Researcher: The target is a peptidase A2 domain-containing protein from the Microgenomates group, possibly just one domain of it.

Target sequence: MIVSYKKVYIPSYNLSVLRPIVRVAIAGPKQQWIGEALLDTGADRSLFDIEVARDVGLDLSNASRQRFGGIGKDQVQVYTIDVGLGIIGMKEKVKIPIGFMENANIRALLGQEGFFDAFKITFDRRRDSIEIK

Starting minibinder: MKITIELSAEELADLDVEDMLRDAVAKLGGKITEEKIHSVSLPDRDEDGEITAVTLYGTDNDGEDVSVEFLRRR

The two are predicted to dock like this:
């Protein structure tokens, strides 16, 4: 599958940038969530807004729990569980660890653990293409 | 707004999310784009376990709720 980089307007800078964004489906007991996710090779783990987990009916009571943030800063609880994920346009579905957090600045981010283990991705910004296998 | 697309049992059983998104956008004739669709229902099933319906949910360009039901033809 081949997609182009997405042009994203950043209001605080009054400019647009090209970001590597794919559409994904997140599976849960209630329904599937469909949305855009940023491909982030610099992130160790995928992070999603916790409202996504609520939307699909995921039970976080037994999720792994971590706190992010330093002393003297707001700490955010992250709940990590294995979640079914598919990329829109591909038949493959994978189960990967996703951390869910409150007040995420980016609603959905895909990191190294699980996701990049499951998909071969070629970033070719010069040709405005991302190939996903 | 609610739109219904009728499919044969075979078409419905073989339908994936990409097909549903494409067909919904085509049916709605520019009132919605794929990125405005935000969720998919679990399949409704009959007593034999065959899929009878799947529904997409989204928001049209005016901010109104939209659903597109893929329904098994009798």
């Amino acid at each position: 599958m081949i997609v182009s980089y997405k042009k994203v307007y950043i209001p605080s800078y009054n400019l647009s940038v090209l970001r590597p964004i794919v559409r994904v489906a997140i599976a849960g007991p209630k329904q599937q969530w469909i949305g855009e996710a940023l491909l982030d090779t610099g992130a160790d783990r995928s992070l999603f807004d916790i409202e996504v987990a609520r939307d699909v009916g995921l039970d976080l009571s037994n999720a792994s729990r971590q706190r992010f943030g330093g002393i003297g800063k707001d700490q955010v609880q992250v709940y990590t569980i294995d979640v079914g994920l598919g990329i829109i346009g591909m038949k493959e579905k994978v189960k990967i660890p996703i951390g869910f957090m409150e007040n995420a600045n980016i609603r959905a981010l895909l990191g190294q653990e699980g996701f990049f283990d499951a998909f071969k991705i070629t970033f070719d910004r010069r040709r405005d293409s991302i190939e996903i296998k | 707004m609610k739109i219904t697309i009728e499919l044969s049992a075979e078409e419905l059983a073989d339908l994936d999310v990409e097909d549903m998104l494409r067909d919904a956008v085509a049916k709605l004739g520019g009132k919605i784009t794929e990125e405005k669709i935000h969720s998919v229902s679990l399949p409704d099933r009959d007593e034999d376990g065959e899929i009878t319906a799947v529904t997409l949910y989204g928001t049209d360009n005016d901010g109104e709720d939209v659903s597109v039901e893929f329904l098994r033809r009798r």

Modeller: All structures and binding effects here are computed by a model, not measured.

Researcher: The first design makes L21I in the binder's second helix and V40A in its second strand. What happens?

Modeller: The starting sequence has no reliable pose, so neither old residue has known contacts. Predicted affinity rises, and this becomes the parent sequence. Ile21 grazes target Arg23, Ile34 and Ile88, while Ala40 forms a backbone-to-backbone hydrogen bond with target Gln32. A smaller side chain may let the two strands pair, though this design cannot separate the edits.

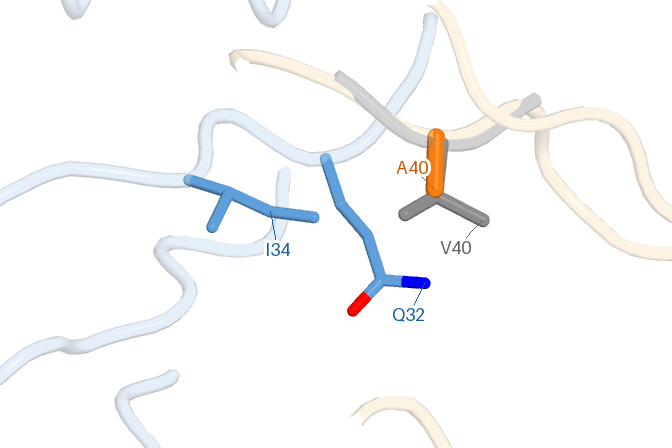
V40A near target Gln32 and Ile34, with the old side chain gray, the new one orange and target residues blue. Only one of the repeated predictions is pictured each time, with dashes for its possible hydrogen bonds; the text counts only contacts that most of the models share.

Researcher: What about E18L? Glu18, in the second helix, lies against target Ile88 and Gly89 and hydrogen-bonds to the latter's backbone.

Modeller: Computed binding goes up, and the edit is kept. Leu18 rests on the same two residues without the hydrogen bond. This nonpolar patch probably suits leucine better than a carboxylate, which is costly to strip of water.

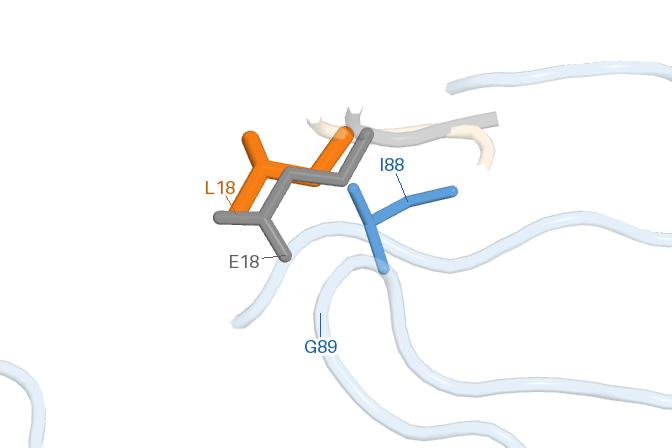
E18L beside target Ile88 and Gly89.

Researcher: And A40S with L56Y and Y57L? Ala40 pairs with target Gln32, while Leu56 and Tyr57, in the binder's third strand, brush target Ile34 and Gln31 respectively.

Modeller: The calculation strongly disfavors the combination, so the parent sequence stands. No dependable pose remains, leaving no contacts to explain the loss or single out an edit.

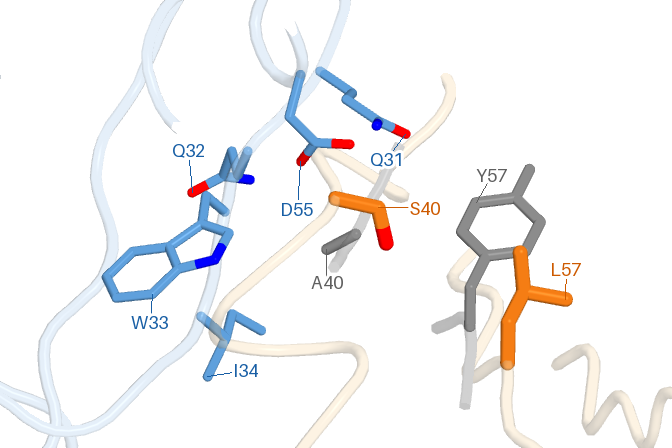
A40S and Y57L overlaid on the parent's pose, with target Gln31, Gln32, Trp33, Ile34 and Asp55.

Researcher: How does I51V do, in a binder loop with no lasting target contact?

Modeller: Predicted affinity is essentially unchanged, and Ile51 stays. Valine makes no lasting contact either, so the missing methyl group seems to matter little.

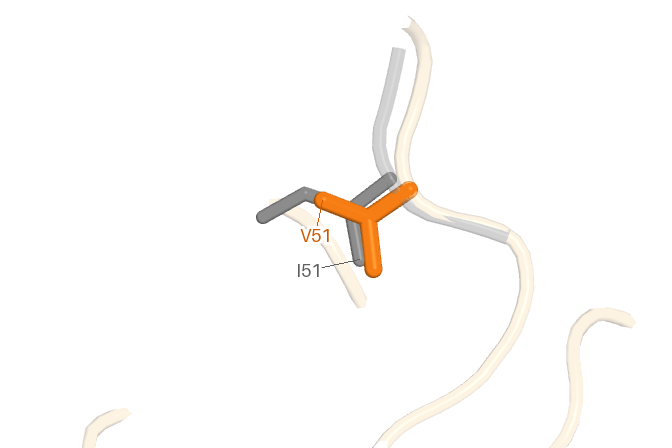
I51V, with no target residue near enough to draw.

Researcher: Next come L18E and S39L. Leu18 covers target Ile88 and Gly89, and Ser39, in the second strand, lightly touches target Gln31 through Ile34 and Asp55.

Modeller: Computed binding goes down, and both are dropped. Glu18 regains its hydrogen bond to target Gly89, Leu39 settles against target Gln31 and Trp33, and binder Asp16 gains a salt bridge to target Lys91. Added contacts need not add up to an improvement. Undoing the favored E18L could account for the decline, so Leu39's own effect is unknown.

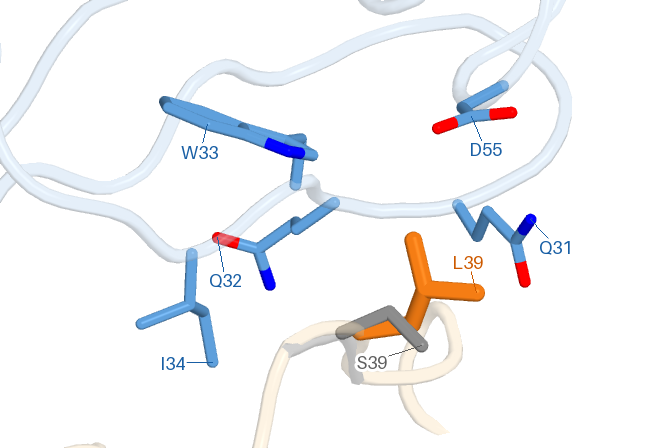
S39L among target Gln31, Gln32, Trp33, Ile34 and Asp55.

Researcher: What of A40L with L42F? Ala40 bonds to the backbone of target Gln32, and Leu42, in the following loop, leans on target Lys30 and Gln31.

Modeller: The pair is disfavored by the calculation and is not kept. Leu40 retains the backbone bond and also presses on target Gln32, while Phe42 spreads across target Gly28 through Gln31. The extra bulk may strain the fit, but the contacts don't show which edit is responsible.

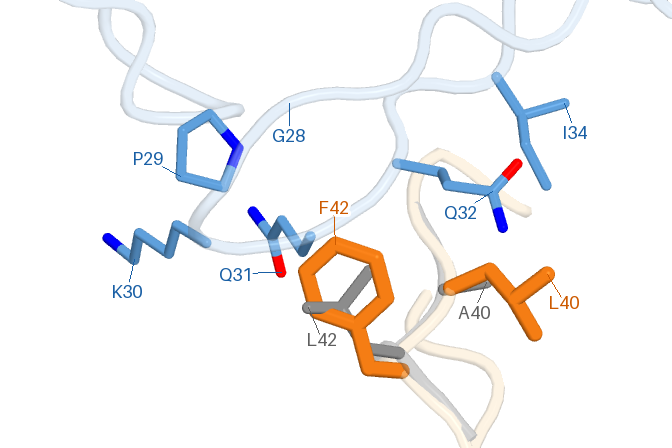
L42F and A40L with target Gly28 through Gln32 and Ile34.

Researcher: And L42E alone, replacing that leucine against target Lys30 and Gln31?

Modeller: Predicted affinity falls sharply, so Leu42 stays. The model can no longer place the binder with confidence. A neighboring lysine might seem to invite glutamate, but leucine probably relies on the nonpolar stems of those target side chains, which a charged group would cover poorly.

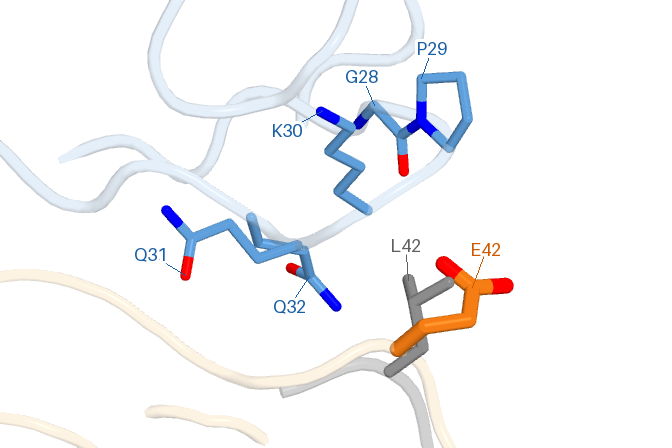
L42E near target Gly28, Pro29, Lys30, Gln31 and Gln32.

Researcher: What does V17M do? Val17, in the second helix, rests on target Ile88.

Modeller: Computed binding goes up substantially, making this the new parent sequence. Met17 contacts both Ile34 and Ile88 of the target. Its longer, flexible side chain likely spans a hydrophobic patch that valine only partly covers.

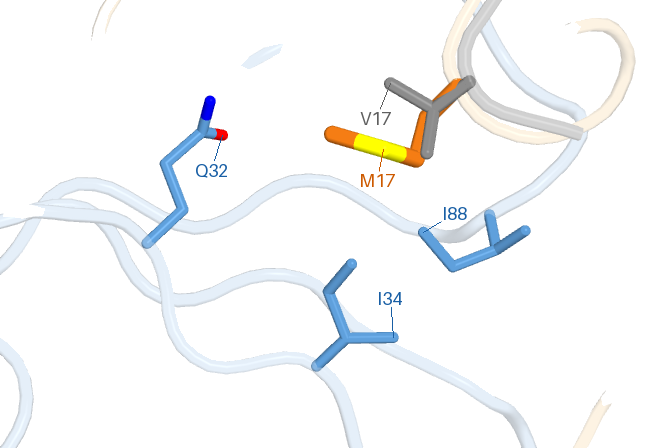
V17M with target Gln32, Ile34 and Ile88.

Researcher: How about S41M? Ser41, just past the binder's second strand, has a hydrogen bond to target Gln32 involving the backbone.

Modeller: It is heavily disfavored by the calculation and discarded. The hydrogen bond disappears, and Met41 only skims target Gln31 and Gln32. A small polar residue may be what holds this loop in a suitable shape for bonding.

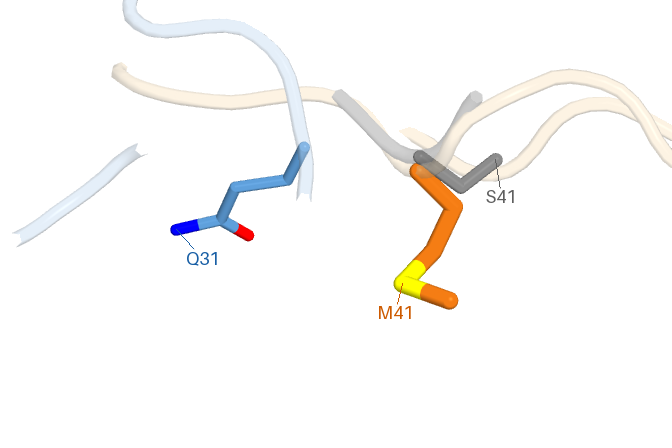
S41M next to target Gln31.

Researcher: Then I21A, where the helix isoleucine just grazes target Arg23 and Ile88?

Modeller: Predicted affinity falls a long way, and Ile21 is retained. Ala21 has no persistent target contact. Losing such light contacts hardly explains so large a drop, so isoleucine may also brace the helix that carries Met17 and Leu18.

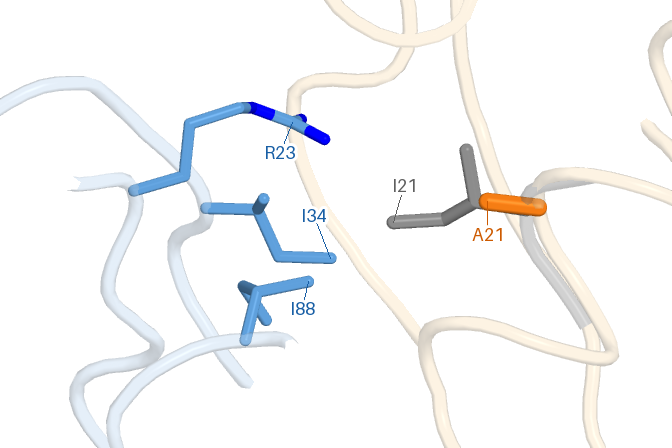
I21A near target Arg23, Ile34 and Ile88.

Researcher: What about L71R, in the binder's fourth strand, where leucine has no stable target contact?

Modeller: Computed binding holds about level, and the parent sequence keeps Leu71. Arginine doesn't engage the target either, which probably explains why the added charge goes unnoticed.

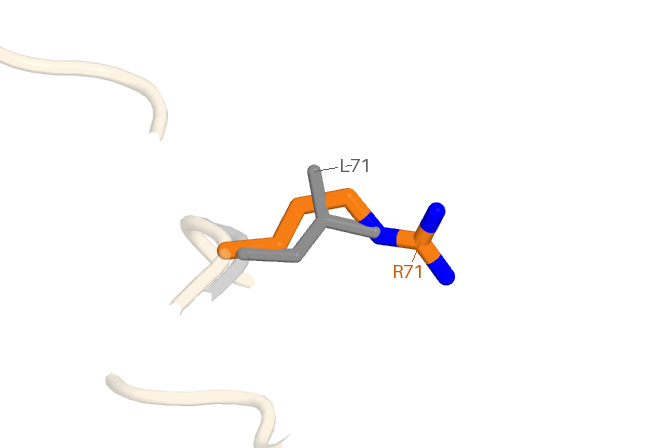
L71R, with no target residue within drawing range.

Researcher: And I3V, M20F and V54I together? They sit in the binder's first strand, second helix and third strand, and none of the old residues steadily touches the target.

Modeller: The calculation favors this design, and all three edits join the parent sequence. Val3 and Phe20 still have no regular contact, while Ile54 just reaches target Gln32. That explains little. Better packing within the binder is possible, but no single edit can take the credit.

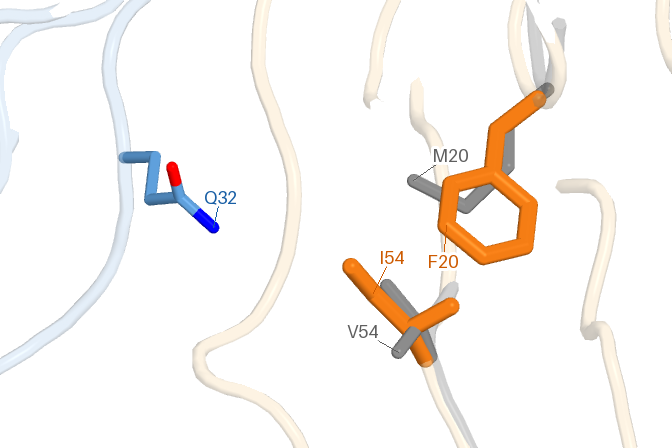
V54I and M20F, with target Gln32.

Researcher: How does P43I fare? Pro43, in the loop after the second strand, brushes target Gln32.

Modeller: Computed binding goes down steeply, so proline stays. The variant has no convincing pose. Proline's ring restricts the backbone, and it may keep binder Ser41 and Leu42 aimed at the target.

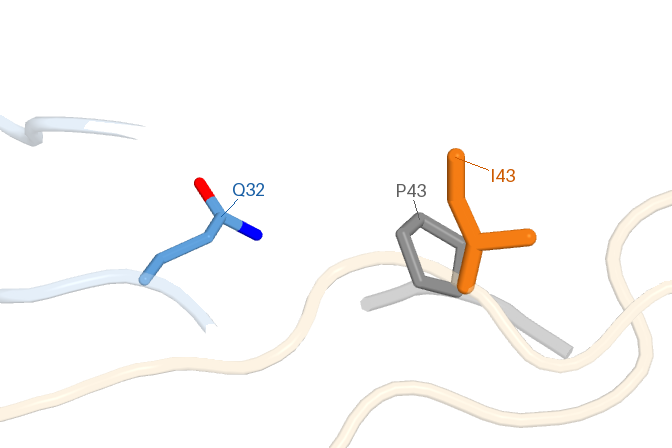
P43I overlaid on the parent's pose, near target Gln32.

Researcher: What about I37T, L42E and Y57F? Ile37, just before the second strand, has a backbone hydrogen bond with target Arg23. Leu42 now lies on target Pro29, Lys30 and Gln31, and Tyr57 grazes target Gln31.

Modeller: Predicted affinity falls markedly, and none is adopted. The pose becomes uncertain, as it does with L42E alone. That edit could be sufficient, so the other two cannot be judged.

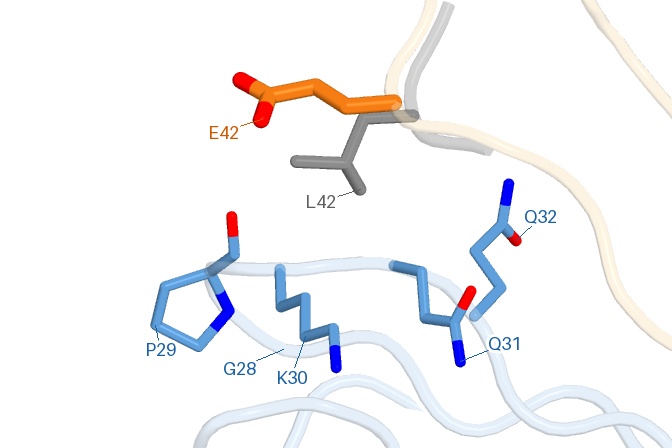
L42E overlaid on the parent's pose, with target Gly28 through Gln32.

Researcher: And L18P with A40Y, where Leu18 sits on target Ile88 and Gly89 and Ala40 pairs with target Gln32?

Modeller: This design is strongly disfavored by the calculation, and the parent sequence stands. No trustworthy pose emerges. Proline tends to disrupt helices, and tyrosine may crowd the paired strands, so either could be the cause.

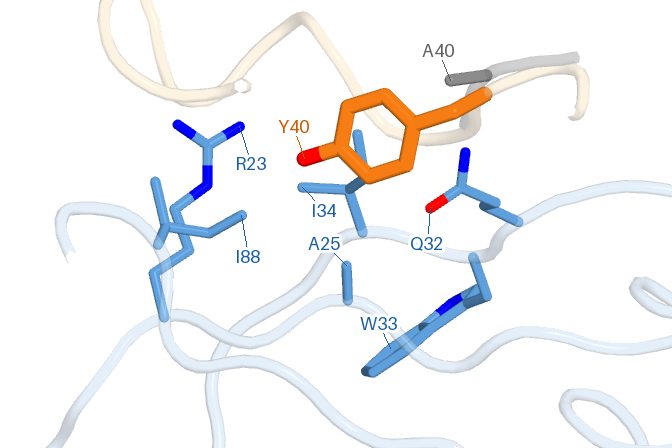
A40Y overlaid on the parent's pose, among target Arg23, Ala25, Gln32, Trp33, Ile34 and Ile88.

Researcher: What does D14S do? Asp14, in the binder's first helix, has a backbone hydrogen bond with target Lys91.

Modeller: Predicted affinity stays much the same, and Asp14 remains. Ser14 has no sustained target contact, which suggests that the lost bond contributes little.

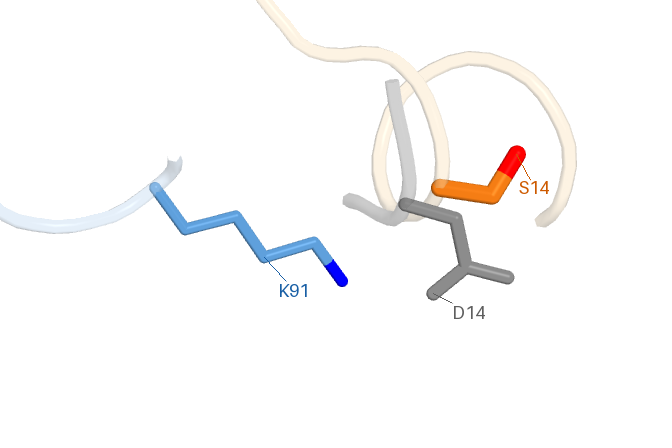
D14S beside target Lys91.

Researcher: And A40V alone, at the alanine whose backbone pairs with target Gln32?

Modeller: Computed binding goes down by a wide margin, so Ala40 stays. Val40 keeps the backbone bond and adds contact with target Ile34, but binder Ser41 loses its hydrogen bond to target Gln32. Valine branches right beside the backbone and may push the neighboring loop out of position. This reversal suggests that V40A contributes to the first design's gain.

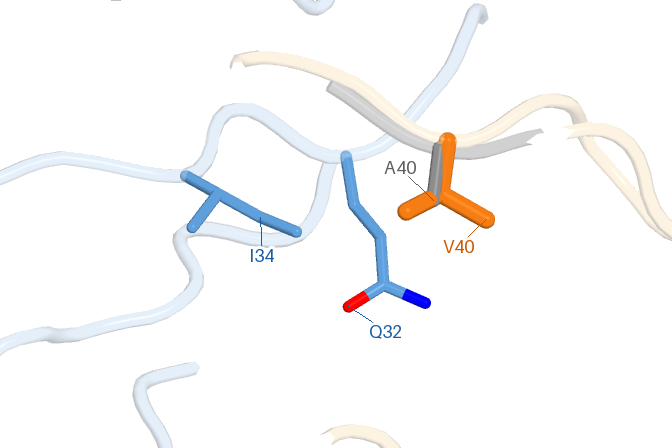
A40V with target Gln32 and Ile34.

Researcher: Which design is best overall?

Modeller: The one carrying I3V, V17M, E18L, M20F, L21I, V40A and V54I. Its predicted affinity is far above the start's, and its interface is modelled with confidence.

Final sequence: MKVTIELSAEELADLDMLDFIRDAVAKLGGKITEEKIHSASLPDRDEDGEITAITLYGTDNDGEDVSVEFLRRR

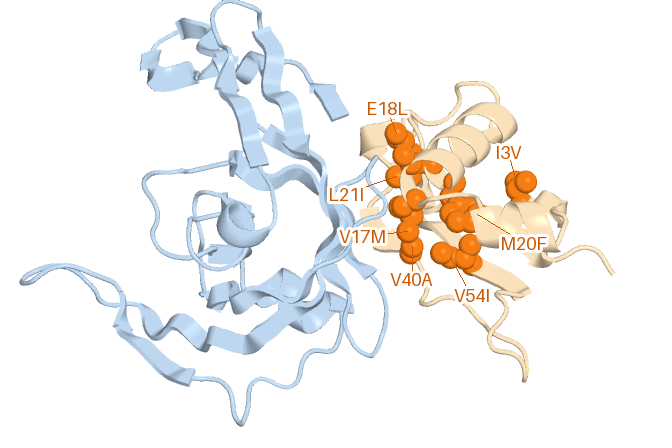
The whole final complex, with the target pale blue, the binder pale orange and side chains that differ from the start as orange spheres.

Researcher: So what does this target want from a binder?

Modeller: The predictions favor a paired strand alongside a hydrophobic helix face. Binder His38 and Ala40 pair backbone to backbone with target Ile34 and Gln32, and binder Glu34 and Ile37 add backbone hydrogen bonds with target Arg23. Alanine does best at binder position 40. The loop after it favors a small polar Ser41 bonding to target Gln32, a nonpolar Leu42 against target Pro29, Lys30 and Gln31, and a rigid Pro43.

On the helix, the predictions favor a long, flexible Met17 across target Ile34 and Ile88, a nonpolar Leu18 on target Ile88 and Gly89, and the bulk of Ile21 nearby. Binder positions 14, 51 and 71 tolerate the edits tried. The calculation argues against glutamate at binder position 18 or 42, alanine at 21, methionine at 41, isoleucine at 43, and valine or probably anything bulkier at 40, even when that adds contacts.